Target, a TetR family transcriptional regulator from Actinomycetes: MARRREQVLDAALEVLGSEGARRLTYQAVDAAAGVPSGTTSNHFRNRAALVDGLVDHLEALERRDWERVSAEAAPAGVGELADEVTRFLRYAIGPARARTAARFALSLESTARPELRAALARGREAAIDRGTEWLRRLGSRTPRRHCEILLDHLDGVTFRQLTFPAEDFDPRPGIHGLLNGLLNGLLDELPG

Starting design, a 63-residue minibinder: MTRFELYDKMMDLYEAAEKASGDPNSPVPVKLREFLEALADGLPADELAERYNSILAEFEAEQ

This is the structural model for those sequences.
């Protein structure tokens, strides 16, 4: 049952991100998952329950995405952090494109549904907590603020690439430059 | 070759294959997604390199 529930949620994210919210029906999800008719409704009593499950599942998948691209050790410097963030972005807009589009769709829906906002905020807060620790170790005196600026940049870059894809997309120079700007200004203020 | 060097090469190949096919569900993009899962599961670099070379050969044969 756990494997079948995850199979349905994977398919639902694909439907949502590839075909849009109007296509997110029990029938479309069962077909996309390759499961018997009625399987999605057996796991999720209504659309709201399905959407709640999608948000929780998305949070788990995004945590795995970061684990896929991160070393066990903390990044030793700005360059290594830029590499890790770049790997995450390339995965998010490439192999995980449909899922990333689904995240933006759920984010927009959450503006009218406070329970969805709370669930999405847990995932964002986890990313902020991890990035805050790395930025603090790299010398940021306002590491949470710097992390929020970084995540806002990543959202903007991701959204733009999904909506106006460039064939020569290369996010690393922008990420590296942003991190240098945030951290080098702080380091220049410290007595040597 | 480190696992992140293999990751970068595999992502380069994914992007080339997606551009060439236009279909993320054709065999090469599917195999590249499977590679990324194996990398996340900690498969040894030797085995990852073998998978990379196999997928690369398949992509080149399609060109």
């Amino acid at each position: 049952m756990a494997r079948r529930r995850e199979q349905v949620l994977d398919a639902a994210l694909e439907v949502l991100g590839s075909e849009g919210a109007r296509r997110l029906t029990y029938q479309a999800v069962d077909a996309a998952a390759g499961v018997p008719s009625g399987t999605t409704s057996n796991h999720f009593r209504n659309r709201a329950a399905l959407v709640d499950g999608l948000v929780d599942h998305l949070e788990a998948l995004e945590r795995r995405d970061w684990e896929r691209v991160s070393a066990e050790a903390a990044p030793a410097g700005v360059g290594e952090l830029a590499d890790e963030v770049t790997r995450f972005l390339r995965y998010a807009i490439g192999p995980a494109r449909a899922r990333t589009a689904a995240r933006f769709a759920l984010s927009l829906e959450s503006t009218a549904r406070p329970e969805l906002r709370a669930a999405l905020a847990r995932g964002r807060e986890a990313a902020i907590d991890r990035g805050t620790e790395w930025l603090r170790r790299l010398g940021s005196r306002t590491p949470r603020r710097h992390c929020e600026i970084l995540l806002d940049h990543l959202d903007g870059v991701t959204f733009r690439q999904l909506t106006f894809p460039a064939e020569d997309f290369d996010p690393r120079p922008g990420i590296h430059g942003l991190l240098n700007g945030l951290l080098n200004g702080l380091l220049d203020e410290l007595p040597g | 070759m480190t696992r992140f060097e293999l990751y970068d090469k595999m992502m380069d190949l994914y992007e080339a294959a997606e551009k060439a096919s236009g279909d993320p569900n054709s065999p090469v993009p599917v195999k590249l997604r499977e590679f990324l899962e194996a990398l996340a599961d900690g498969l040894p670099a030797d085995e990852l390199a073998e998978r990379y070379n196999s997928i690369l050969a398949e992509f080149e044969a399609e060109q």

The target site is rich in positive charge. Its helices present Arg64, Arg68, Arg87, Arg90 and Arg97 alongside Val69, Tyr91 and Gly94, and its loops add Ser70, Ala71, Pro95 and Glu167. The binder meets this surface with helices 1 and 2.

Every statement about binding derives from a prediction of the interface, so structures and outcomes alike are computed, not measured. Each variant is compared with its parent, the best design up to that point.

## Variant 1: D12Y

Binder Asp12, in helix 1, forms a salt bridge with target Arg90. D12Y seems to hurt predicted binding, and the parent is kept. The variant has no reliable bound model, but a neutral tyrosine cannot supply the charge pair, which probably accounts for the loss.

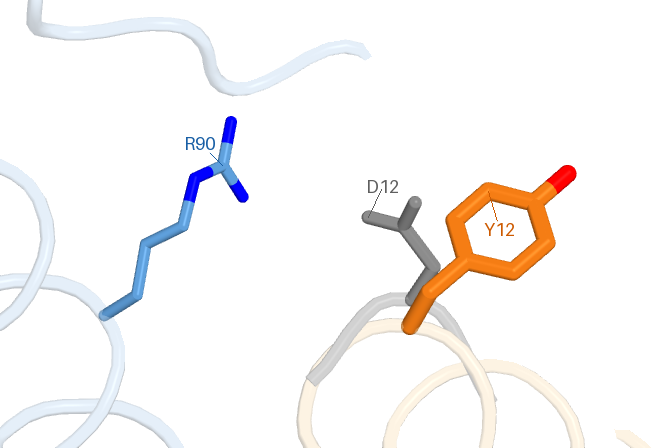
D12Y beside target Arg90, with the old side chain in gray, the new one in orange and the target in blue. Dashes in these pictures mark polar contacts in a single prediction; the description keeps to bonds found in a majority of the models.

## Variant 2: R33W

Binder Arg33, in helix 2, lies against target Pro95. R33W amounts to a large downgrade in predicted binding and is discarded. Its placement on the target is uncertain. A rigid indole may not fit where the flexible arginine chain does.

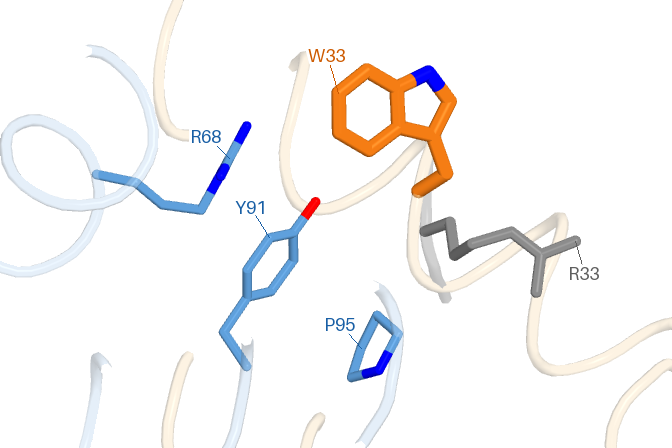
R33W laid onto the parent's pose, with target Arg68, Tyr91 and Pro95.

## Variant 3: Y14F and R33Y

Binder Tyr14, in helix 1, covers target Gly94 and Pro95, and binder Arg33 meets the same proline. Introducing Y14F with R33Y is predicted to lower binding sharply, so neither is kept. No dependable complex emerges, and the cost of removing the hydroxyl cannot be separated from that of replacing the arginine.

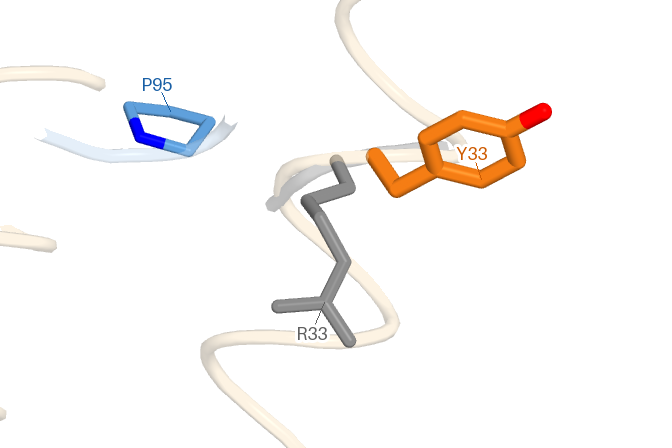
R33Y superimposed on the parent's pose, with target Pro95.

## Variant 4: M11L

Binder Met11, in helix 1, rests on target Arg90 and Pro95. M11L appears to help predicted binding, and this variant becomes the parent. Leucine retains those contacts and adds target Arg87 and Tyr91, suggesting that its branched shape fills the space better. The gain comes although binder Tyr7 and Leu36 lose backbone hydrogen bonds and binder Asp41 loses its salt bridge to target Arg64.

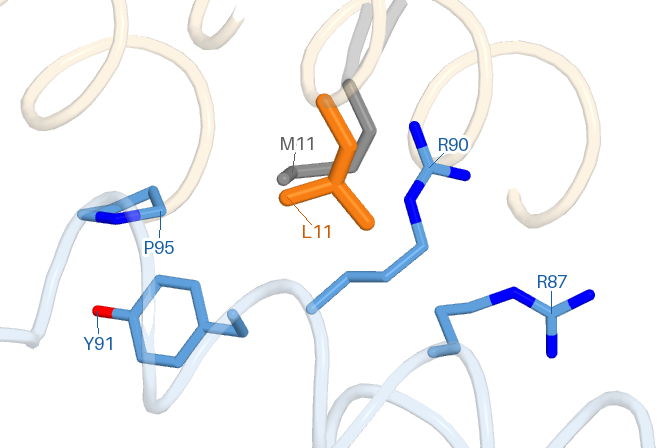
M11L among target Arg87, Arg90, Tyr91 and Pro95.

## Variant 5: L36H and A40F

In binder helix 2, Leu36 contacts target Tyr91 and Pro95, while Ala40 touches target Arg68. L36H with A40F represents a large upgrade in predicted binding, and both are carried forward. His36 keeps only the Tyr91 contact, and Phe40 stays on Arg68. A phenyl ring could cover more of that arginine than a methyl group, but neither mutation is tested alone.

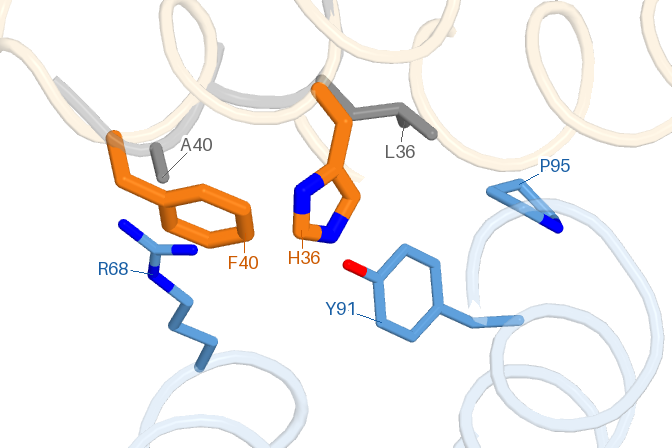
L36H and A40F with target Arg68, Tyr91 and Pro95.

## Variant 6: E15M and F40V

Binder Glu15, in helix 1, pairs with target Arg90, and binder Phe40 lies on target Arg68. Introducing E15M and F40V is expected to weaken binding, and the parent stands. Met15 touches target Arg90, Ile93 and Gly94, and Val40 meets target Arg64 and Arg68. New hydrogen bonds appear, but the salt bridges from binder Glu15 to Arg90 and binder Glu37 to Arg68 disappear. Losing these and the ring may outweigh the additions.

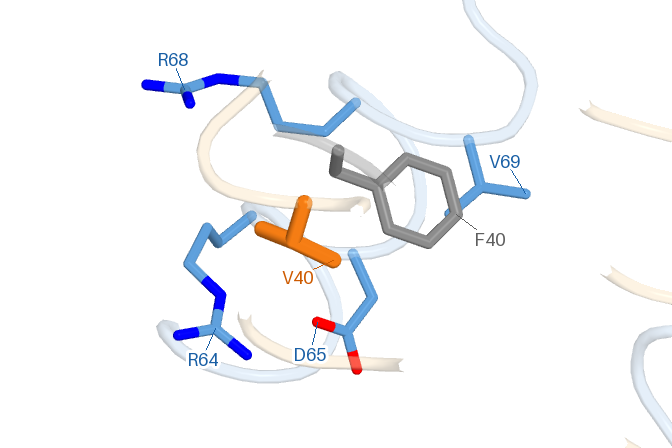
F40V with target Arg64, Asp65, Arg68 and Val69.

## Variant 7: Y14L

The ring of binder Tyr14 spans target Gly94 and Pro95. Y14L seems to hurt predicted binding badly and is dropped. Leu14 reaches only the proline, and binder Leu11 loses target Arg87, although binder Lys19 gains a salt bridge to target Glu167. A flat ring probably suits the exposed backbone at glycine better than a shorter, branched chain.

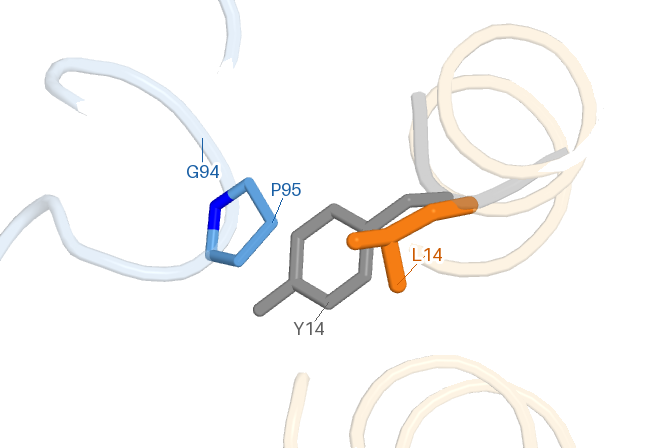
Y14L with target Gly94 and Pro95.

## Variant 8: E37W

Binder Glu37, in helix 2, forms salt bridges with target Arg64 and Arg68. E37W ranks as a major downgrade in computed binding and is not retained. Tryptophan lies against Arg68, and binder Arg3 and Phe4 pick up target Glu72, but these contacts apparently cannot replace a negative charge between the arginines.

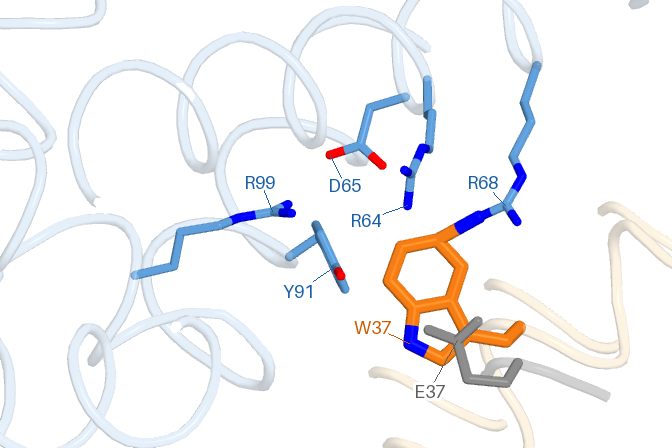
E37W with target Arg64, Asp65, Arg68, Tyr91 and Arg99.

## Variant 9: L39F

Binder Leu39, in helix 2, makes no consistent contact with the target. Introducing L39F is predicted to leave binding essentially intact, and the parent is unchanged. Although some contacts shift elsewhere, Phe39 also fails to engage the target, the likely reason for its small effect.

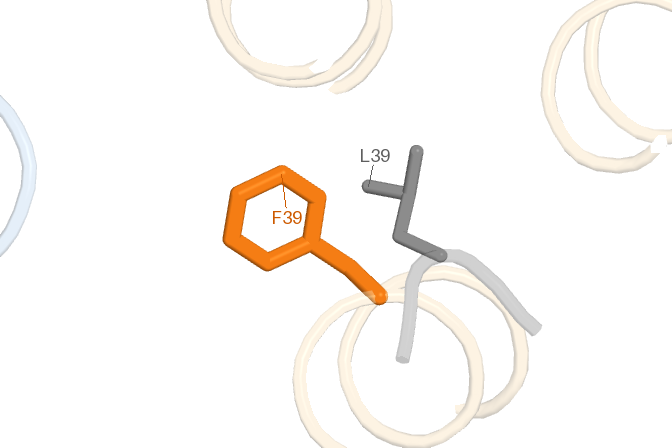
L39F, with no target residue near enough to be drawn.

## Variant 10: Y7W

Binder Tyr7, in helix 1, sits against target Arg87 and Tyr91. Y7W appears to impair modelled binding and is set aside. Trp7 keeps Arg87 but loses Tyr91, while new salt bridges form elsewhere. The Tyr91 contact also vanishes without penalty in variant 9, so the bulk of the indole may matter more than that loss.

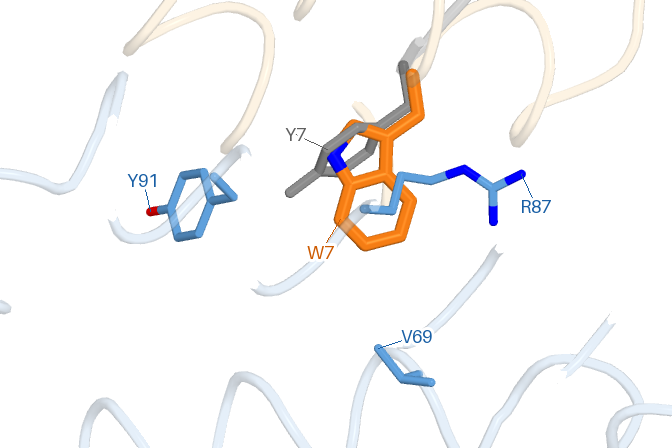
Y7W with target Val69, Arg87 and Tyr91.

## Variant 11: D12I and F40D

Binder Asp12 pairs with target Arg90, and binder Phe40 covers target Arg68. D12I with F40D is a severe downgrade in predicted binding, and both are rejected. The variant cannot be placed with confidence. It removes a charge partner from one helix and an aromatic surface from the other, and either could contribute.

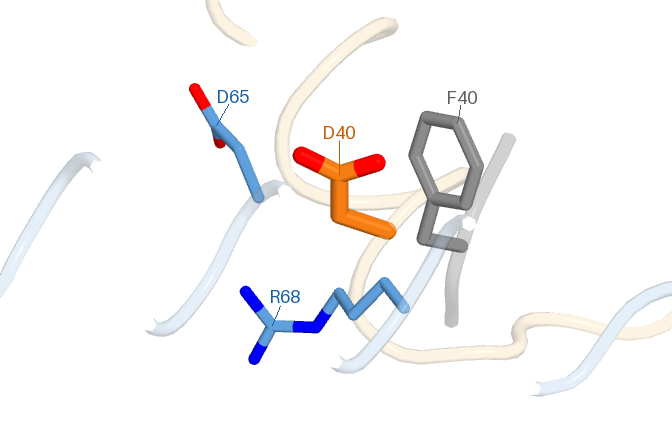
F40D with target Asp65 and Arg68.

## Variant 12: F4K and Y7F

Binder Phe4, early in helix 1, contacts target Val69, Ala71 and Arg87, and binder Tyr7 contacts target Arg87 and Tyr91. Introducing F4K and Y7F is predicted to reduce binding greatly, so the parent remains. Phe7 preserves the tyrosine's packing. Lys4 pairs with target Glu84 but brings positive charge close to Arg87, and binder Glu37 loses its bridge to target Arg68. Repulsion is a plausible cause, though F4K is not isolated.

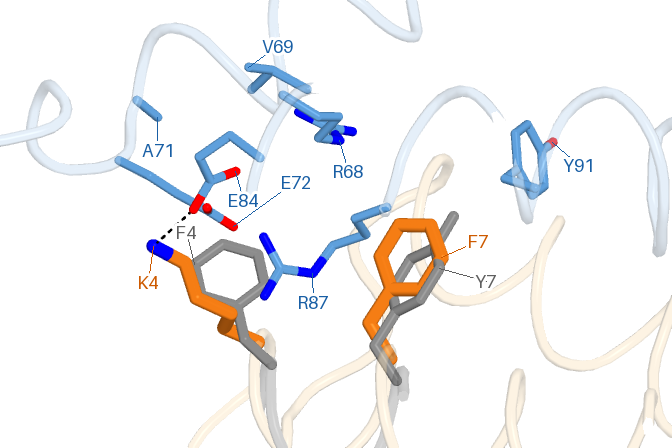
F4K and Y7F with nearby target residues, including Val69, Ala71, Glu84, Arg87 and Tyr91.

## Variant 13: F4L and L39F

Binder Phe4 lies on target Val69, Ala71 and Arg87, whereas binder Leu39 has no regular partner. F4L with L39F seems not to matter for predicted binding, and neither is adopted. Leu4 retains only Arg87, and Phe39 grazes target Glu72. The ring at position 4 appears dispensable, perhaps because new salt bridges from binder Arg3 and Asp41 compensate.

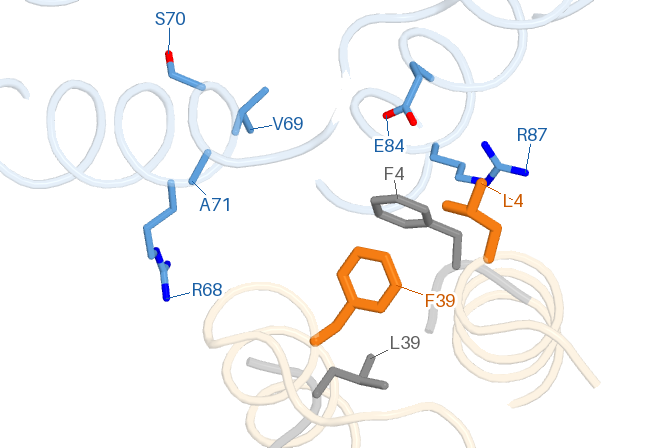
F4L and L39F with target residues including Val69, Ser70, Ala71 and Arg87.

## Variant 14: Y14Q

Binder Tyr14 lies across target Gly94 and Pro95, where a helix gives way to a loop. Y14Q counts as a large downgrade in expected binding and is discarded. No trustworthy bound arrangement results. Glutamine and leucine both fare poorly here, which suggests a need for a broad aromatic face.

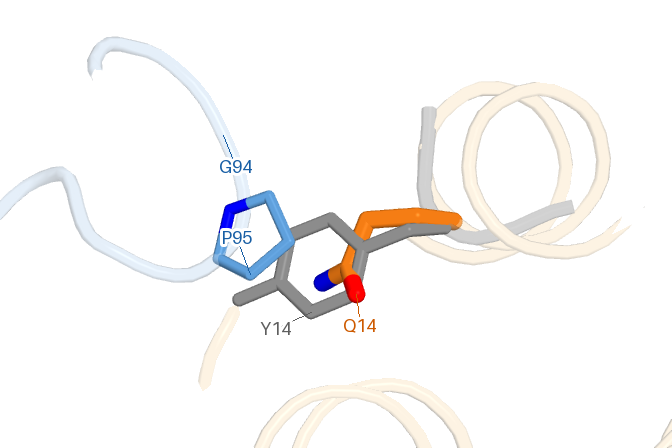
Y14Q with target Gly94 and Pro95.

## Variant 15: E37D and F40R

Binder Glu37 bridges target Arg64 and Arg68, and binder Phe40 rests on the latter. Introducing E37D and F40R lowers computed binding steeply, and the parent is kept. The shorter Asp37 has no stable target contact. Arg40 still touches Arg68 and pairs with target Asp65, but approaches the like-charged Arg64. Lost reach, repulsion or both may be responsible.

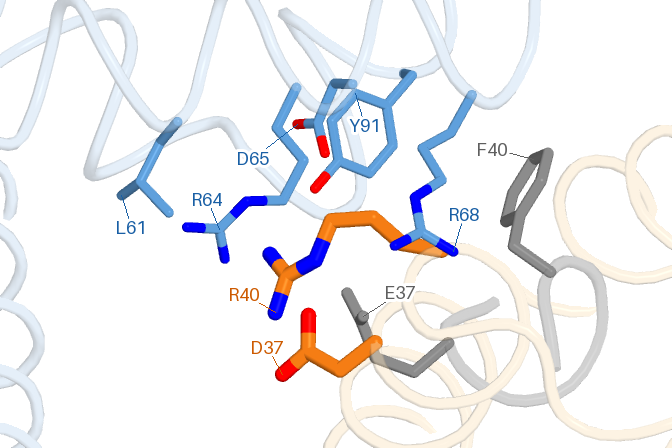
E37D and F40R with target Leu61, Arg64, Asp65, Arg68 and Tyr91.

## Variant 16: F4I and Y7E

Binder Phe4 and Tyr7 share target Arg87, the former also touching target Val69 and Ala71 and the latter target Tyr91. F4I with Y7E can be regarded as neutral for predicted binding and is not carried forward. Ile4 only brushes Arg87, and Glu7 lies against it without a salt bridge. New contacts, from binder Arg3 to target Glu72 and binder Met10 to target Pro95, may offset the missing rings.

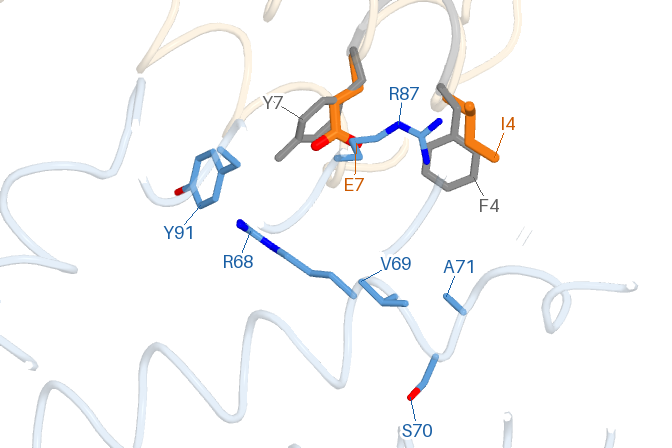
F4I and Y7E with target residues including Val69, Ala71, Arg87 and Tyr91.

## Variant 17: Y7L and R33I

Binder Tyr7 meets target Arg87 and Tyr91, and binder Arg33 meets target Pro95. Y7L with R33I seems very harmful to predicted binding, and both are dropped. Leu7 keeps Arg87 and Ile33 keeps Pro95, so the contacts do not readily explain the size of the loss. Because variant 16 manages without Tyr7, suspicion falls on R33I, without proof.

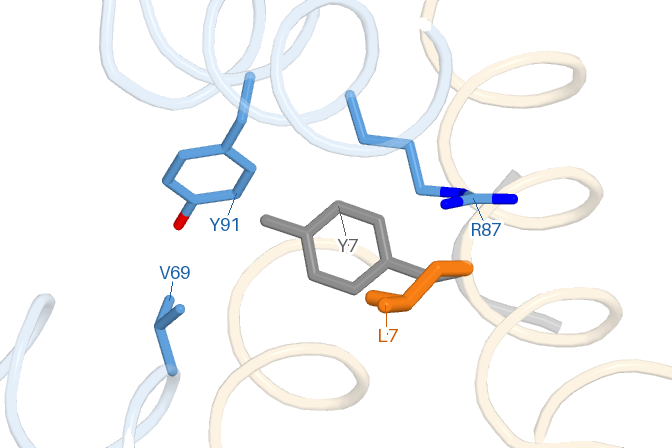
Y7L with target Val69, Arg87 and Tyr91.

## Variant 18: L11D and K19Y

In binder helix 1, Leu11 nestles among target Arg87, Arg90, Tyr91 and Pro95, while Lys19 only skims target Glu167. Introducing L11D and K19Y is expected to weaken binding greatly, and neither is kept. The bound geometry is unresolved. Burying a carboxylate in place of leucine is the likelier cause, despite the nearby arginines, though K19Y may contribute.

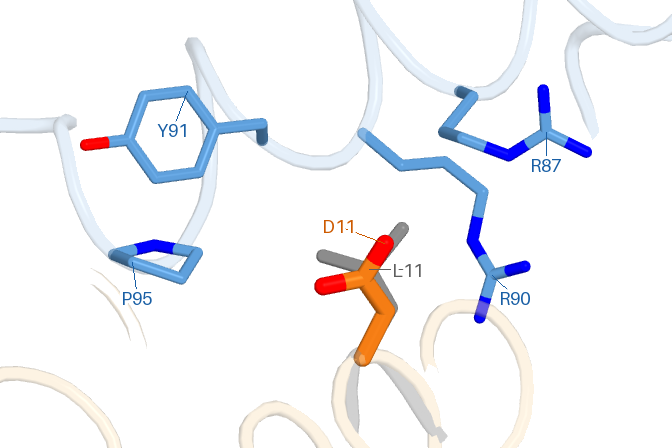
L11D overlaid on the parent's pose, with target Arg87, Arg90, Tyr91 and Pro95.

## Final design and site preferences

Variant 5 is the best design overall. It carries M11L, L36H and A40F, and its predicted binding is far better than that of the starting design, with a confidently modelled interface.

Final sequence: MTRFELYDKMLDLYEAAEKASGDPNSPVPVKLREFHEALFDGLPADELAERYNSILAEFEAEQ

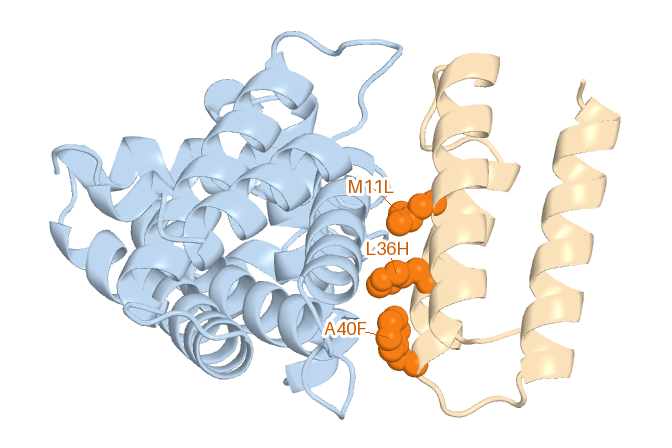
The whole final complex, with the target in pale blue, the binder in pale orange and side chains that differ from the start as orange spheres.

The predictions favor a binder that packs closely around target Tyr91, Gly94 and Pro95 and offers acidic side chains to the surrounding arginines. Single mutations give the clearest support: on the binder, leucine is preferred to methionine at position 11, tyrosine to leucine or glutamine at 14, and arginine to tryptophan at 33. Binder His36 and Phe40, against target Tyr91 and Arg68, are favored as a pair.

Among the binder's acids, Asp12 pairs with target Arg90 and Glu37 with target Arg64 and Arg68, and an aromatic replacement at either lowers predicted binding. Binder Asp8, Glu15 and Glu18 pair with target Arg87, Arg90 and Arg97, respectively, although their individual contributions are untested. Binder positions 4, 7 and 39 are more forgiving, accepting leucine or isoleucine at 4, glutamate at 7 and phenylalanine at 39 in the combinations tried.

The predictions argue against removing the ring at binder position 14, giving up the acids at 12 and 37, or placing tryptophan at 7 or 33. On the weaker evidence of paired mutations, they also disfavor positive charge at 4 or 40, a shorter acid at 37, valine or aspartate at 40, tyrosine or isoleucine at 33, and aspartate in the hydrophobic seat at 11.